Antibody Fv mutations against an Mrr-like N-terminal domain

The target is the N-terminal domain-containing protein of the bacterial Mrr-like restriction type: MTRYDLPDILYKAIKDMGGQTNIIDVCKYVWEKYKTDLQHSGDLFYSWQYDIRWAATELRKSGRMKAAEISPRGIWEIV

The starting Fv, numbered sequentially along each chain: VH: QVQLQESGPGLVEPSGTLSLTCAVSGGSINDDYLWTWVRQTPGTGLEWIGEIDDSGDTFYNPSLKSRVTISVDKSKNQFSLKLSSVIAADTAAYYCARQEGGEYMKFYWGQGTLVTVSS VL: DIQMTQSPSSLSASVGDRVSITCRASQNVEIYFNWYQQKPGKAPKLLINAAKLQRSGVPSRVSGSGSGTDFTLTISSLQSEDFATYYCQQTLIDTSTFGQGTKVEIK

In silico complex, binder last:
Amino acid sequence: MTRYDLPDILYKAIKDMGGQTNIIDVCKYVWEKYKTDLQHSGDLFYSWQYDIRWAATELRKSGRMKAAEISPRGIWEIV
Amino acid sequence: QVQLQESGPGLVEPSGTLSLTCAVSGGSINDDYLWTWVRQTPGTGLEWIGEIDDSGDTFYNPSLKSRVTISVDKSKNQFSLKLSSVIAADTAAYYCARQEGGEYMKFYWGQGTLVTVSS
Amino acid sequence: DIQMTQSPSSLSASVGDRVSITCRASQNVEIYFNWYQQKPGKAPKLLINAAKLQRSGVPSRVSGSGSGTDFTLTISSLQSEDFATYYCQQTLIDTSTFGQGTKVEIK
């Protein structure tokens, strides 16, 4: 797994939680579902918590996630 | 090389608002980092308050969430903390920090500033 | 919330002693775990990240071990500059939490 897998993983995580969720619950979801994959992913194992925020930026650039200023504080929402 | 420096009033009256600013030098606040506030009291030790990233996404400690606002002023290369409705238990040393997530999830700390809540 | 239980809360030791400080997480945090040293009036200094990765400029006598829930900081031969308060920190989840601290005092 690389950082480039994270945008689709993040989108699915938010979708599975009803289309919006808080950032903390996203990180819990990703860890619980993907921790084994992360453990075999080299540097991503150490950086994935930060790279999830990069993935949110990528989803916003592609129009799949609402901009930070539109969503409530601490909430990530898919379009 | 990056330096963080806290500033703001050292004394705040009960029920008032604690307001601090962290000036970032030797680097840009637009870099891909997490900008963090932590406080320290003799009784409770170190307590993470919250963070903001360069996209404006915020995380707050659930125990403080209703009273905390963290914001960024990109034009001044600064980020700030507001803590409303302060009580004596909010007396602490307040630190700003940069979390470097890309390699090892480590904090680079500011100098710290003491804020006392007293009448 | 992940609680970090650090022990002992304080210890007295002499130069040359071997000391160990333990920290237990209420949940498995894998390797997402740091150790800090703090001297009075100063910000905490990162010593160890990812449970055992020693930071640049940290003496080889200071080492970290453990994973999951049980973590240990060891100073193999205490020096005068090691008298400080030590904190553990979990970093698995964004609501990171710290231990209460261990004060290492001169005997």

All structures and rankings here are a model's predictions, and none was measured in a lab.

1. Light Y32K changed a CDR-L1 tyrosine that packed against target W31 and F45 and hydrogen-bonded to W48 and the F45 backbone. The mutant ranked lower than the parent and could not be placed reliably on the target. A flexible, charged lysine probably suited this aromatic patch poorly.

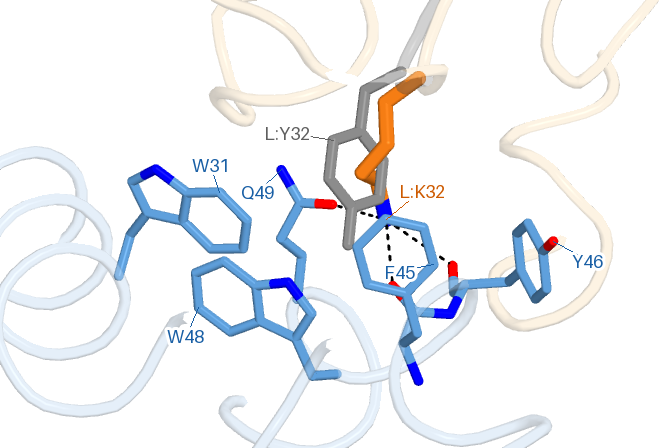
Light Y32K near target W31, F45 and W48, with the old side chain gray, the new one orange and target residues blue. The close-ups each come from a single predicted structure, whose polar contacts are dashed; the text follows the consensus of the predictions, so the two can differ.

2. Light Y32L put leucine in place of the same ring beside target W31, F45 and W48. This also ranked lower, with an uncertain binding mode. Hydrophobicity alone apparently could not replace tyrosine's flat face and hydroxyl.

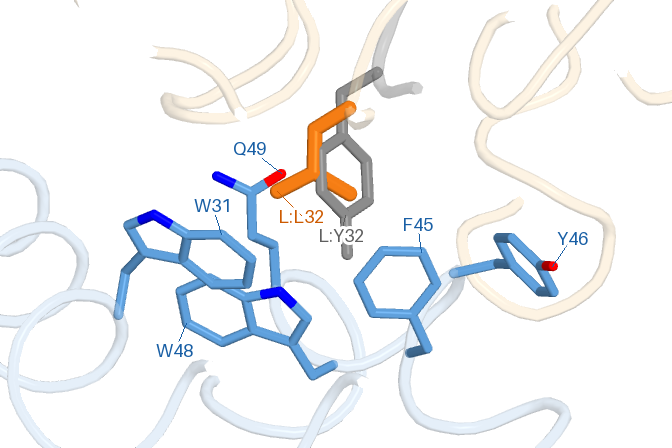
Light Y32L beside target W31, F45 and W48.

3. Heavy Y33L altered a CDR-H1 residue whose backbone hydrogen-bonded to target Y50. The ranking barely moved, and the parent stayed. L33 had no persistent target contact, and neighboring heavy D32 lost a hydrogen bond to Y50, suggesting that these bonds contributed little.

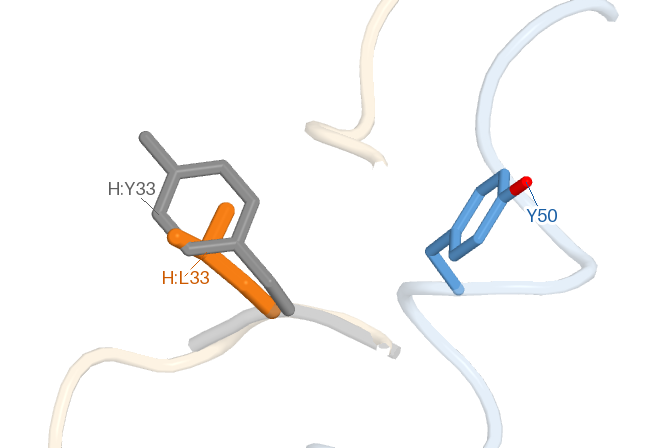
Heavy Y33L with target Y50.

4. Heavy D57F replaced a CDR-H2 aspartate that lay against target I23 and W76, formed a salt bridge with R60 and hydrogen-bonded to W76. It ranked lower, and no dependable pose emerged. Phenylalanine can make neither polar interaction, and its bulk may have crowded the site.

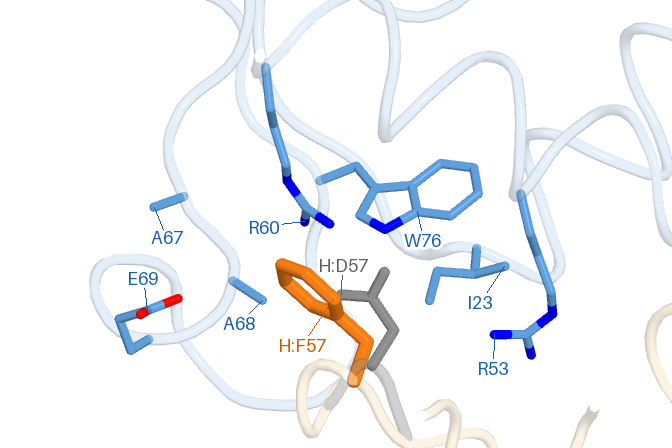
Heavy D57F overlaid on the parent's pose, near target I23, R60 and W76.

5. Light Y32I tried a beta-branched side chain where tyrosine met target W31, F45 and W48. The result was a lower rank and an unresolved docking position. Like leucine, isoleucine presumably lacked the shape and hydrogen bonding this patch favored.

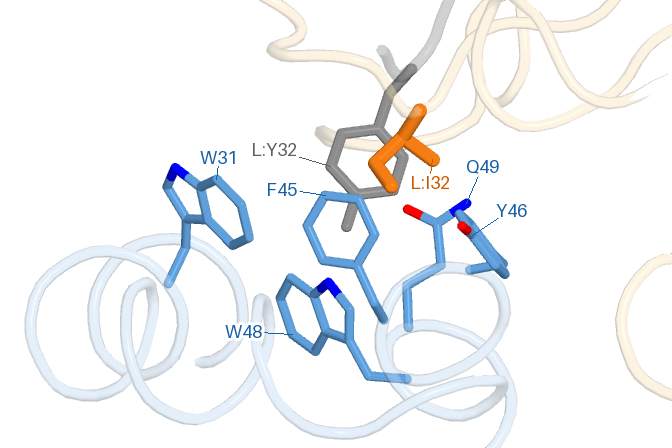
Light Y32I among target W31, F45 and W48.

6. Heavy F59V shrank a CDR-H2 residue that rested on target I23 and R53. The mutant ranked higher and became the parent. V59 kept the I23 contact and traded R53 for I24. A smaller aliphatic side chain may have fitted these adjacent isoleucines better than the ring did.

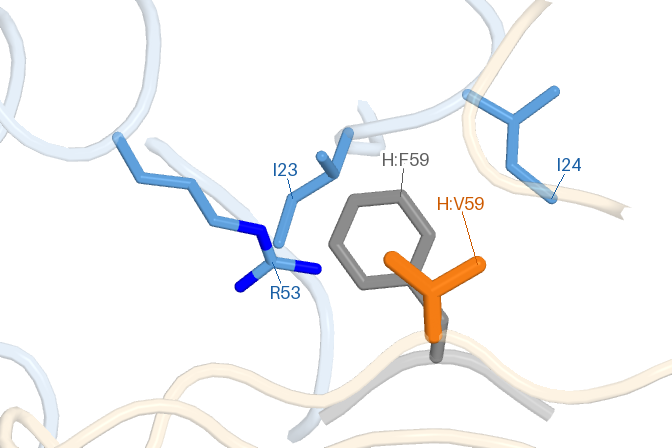
Heavy F59V with target I23, I24 and R53.

7. Heavy G102K added a side chain in CDR-H3, where glycine had only grazed target S47. It ranked higher and was carried forward alongside heavy F59V. K102 lay against target Y50, as lysine's long hydrocarbon stem allows. Its positive charge may also have suited nearby target D51, although no salt bridge appeared.

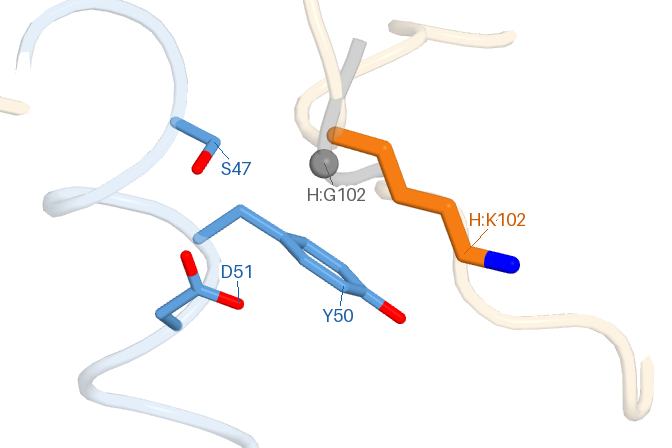
Heavy G102K near target S47, Y50 and D51.

8. Light Y32F removed just the hydroxyl from the tyrosine that packed on target W31 and F45 and bonded to W48 and the F45 backbone. Its rank fell below the parent's. F32 still packed against target W31 and F45, and also Y46, but the hydrogen bonds were gone, so the hydroxyl likely mattered. Elsewhere, light I93 lost contact with target C27 and W48, and heavy D57 lost a backbone bond to target R53, while light L92 gained one to target Q49.

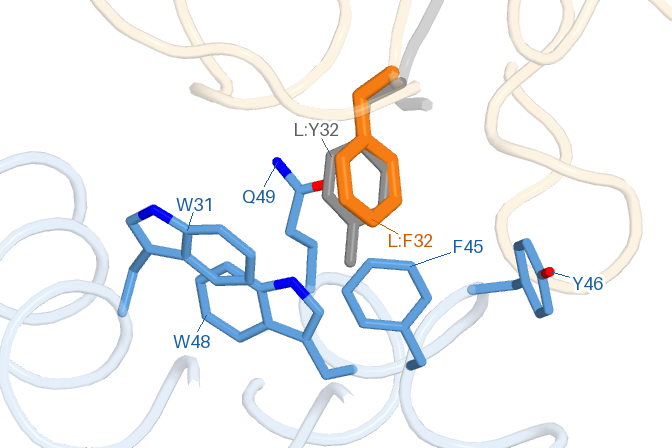
Light Y32F with target W31, F45, Y46 and W48.

9. Light E30L swapped out a CDR-L1 glutamate that leaned on target W31 and hydrogen-bonded to Q39. This mutant ranked far lower. L30 kept the W31 contact but could not bond to Q39. The position seemed to favor a polar or acidic tip, though that bond alone may not explain so large a drop.

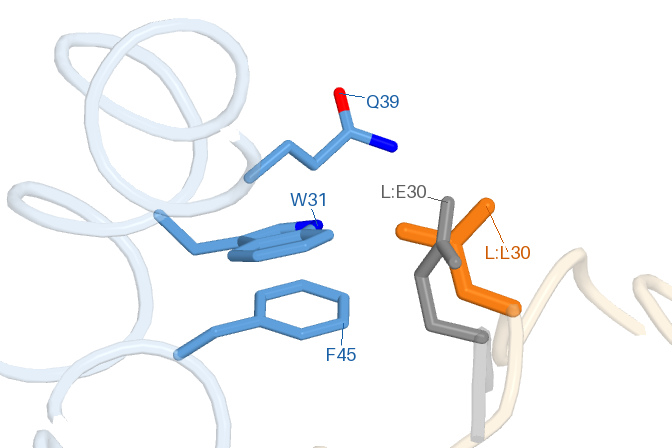
Light E30L near target W31, Q39 and F45.

10. Heavy D32E lengthened a CDR-H1 aspartate that packed on target Y50 and hydrogen-bonded to it through both backbone and side chain. It ranked level with the parent and was not kept. E32 retained only the packing, another hint that the hydrogen bonds here were dispensable.

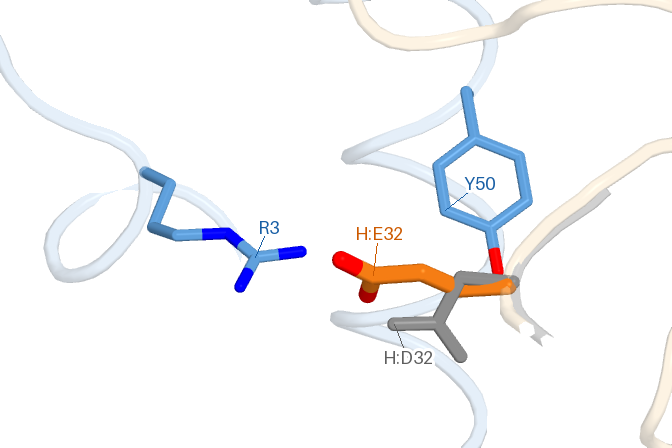
Heavy D32E with target R3 and Y50.

11. Heavy G56Y placed a large ring at a CDR-H2 position that had no consistent target contact. The rank was essentially unchanged, so glycine stayed. Y56 did not engage the target either, probably because it sat outside the interface.

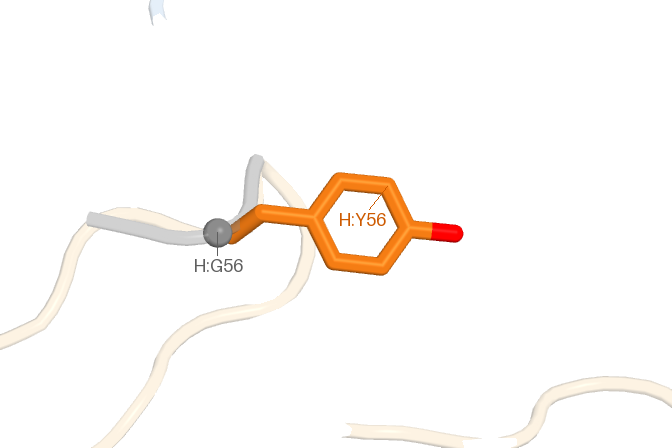
Heavy G56Y, with no target residue close enough to show.

12. Light Y32A cut the tyrosine contacting target W31, F45 and W48 down to a methyl group. The mutant ranked far lower. A32 merely brushed target Y46, and light I31, A50 and I93 lost their packing on target F45, Y46 and C27, respectively. Light L92 gained a backbone bond to target Q49, evidently too little to compensate. The ring may have helped seat the surrounding light-chain loops.

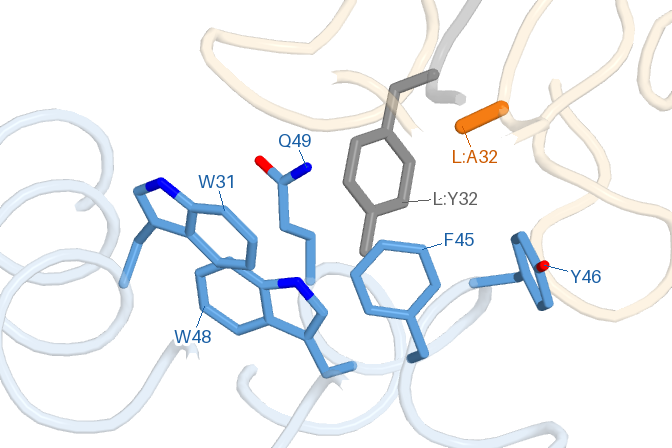
Light Y32A facing target W31, F45, Y46 and W48.

13. Heavy V59L enlarged the valine that sat against target I23 and I24. It ranked about the same, and valine was retained. L59 touched only I24, heavy D57 lost its packing on target I23, and light E30 gained a salt bridge with target K35. Either aliphatic residue seemed acceptable, and both reached I24, which the original phenylalanine had not.

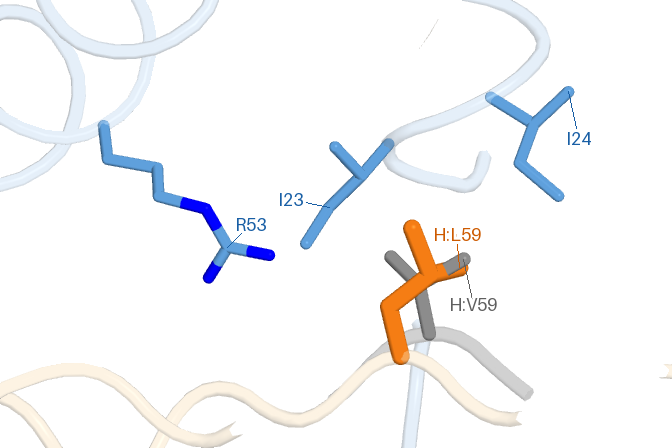
Heavy V59L with target I23, I24 and R53.

14. Heavy K102D reversed the charge of the CDR-H3 lysine lying against target Y50. The ranking dropped far lower, and the model found no convincing arrangement for the complex. Aspartate is short and might have been repelled by target D51, but length and charge changed together, so the cause remained uncertain.

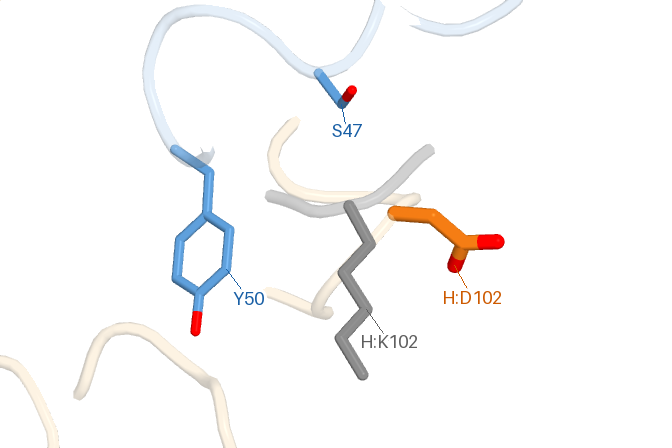
Heavy K102D overlaid on the parent's pose, near target S47 and Y50.

15. Heavy Y33H put a smaller, polar ring at the position whose backbone bonded to target Y50. The mutant ranked higher and was kept. H33 made only glancing contact with Y50, while heavy D32 lost its backbone bond to that residue and heavy K102 stopped packing on it. These contacts did not explain the gain.

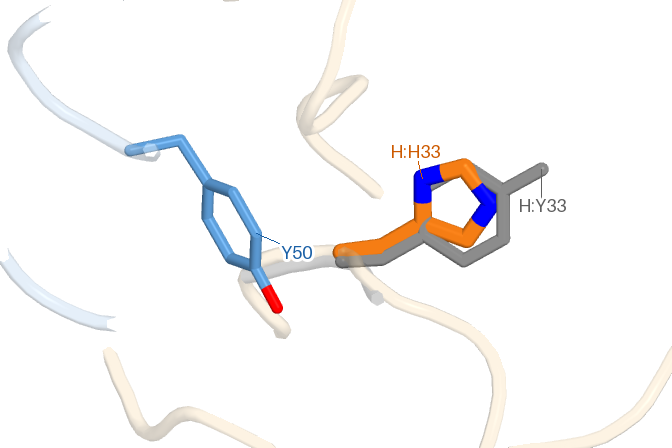
Heavy Y33H beside target Y50.

The best design carried heavy Y33H/F59V/G102K and ranked far higher than the start, with a confidently predicted interface: VH: QVQLQESGPGLVEPSGTLSLTCAVSGGSINDDHLWTWVRQTPGTGLEWIGEIDDSGDTVYNPSLKSRVTISVDKSKNQFSLKLSSVIAADTAAYYCARQEGKEYMKFYWGQGTLVTVSS VL: DIQMTQSPSSLSASVGDRVSITCRASQNVEIYFNWYQQKPGKAPKLLINAAKLQRSGVPSRVSGSGSGTDFTLTISSLQSEDFATYYCQQTLIDTSTFGQGTKVEIK

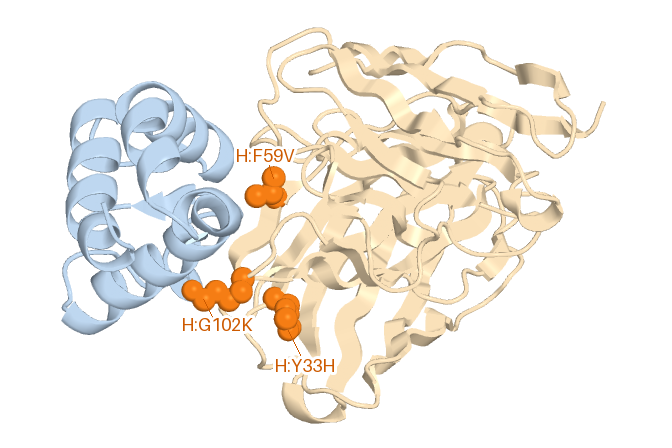
The final complex, with the target pale blue, the binder pale orange and side chains that differ from the start as orange spheres.

For this target, the predictions favored tyrosine at light 32, with its ring against target W31 and F45 and hydrogen bonds to W48 and the F45 backbone. Every replacement tried ranked lower, even phenylalanine. They also favored glutamate over leucine at light 30, although in the final model it packed on target W31 and F45 without the Q39 bond. Light I31 and I93, never mutated, extended this hydrophobic contact.

On the heavy chain, the models favored acidic residues facing the target's arginines. Heavy D57 paired with target R60 and fared badly as phenylalanine, while the untested heavy E51 and D53 paired with target R53. Heavy 59 did best with valine or leucine by target I24. Heavy 102 preferred lysine to glycine and especially to aspartate, though the final lysine had left target Y50 and sat near the like-charged R3, so its role was unclear. Histidine was favored at heavy 33 for no visible reason, and the changes at heavy 32 and 56 made little difference. By these predictions, the things to avoid are replacing light Y32, putting hydrophobic residues at light 30 or heavy 57, and placing aspartate at heavy 102.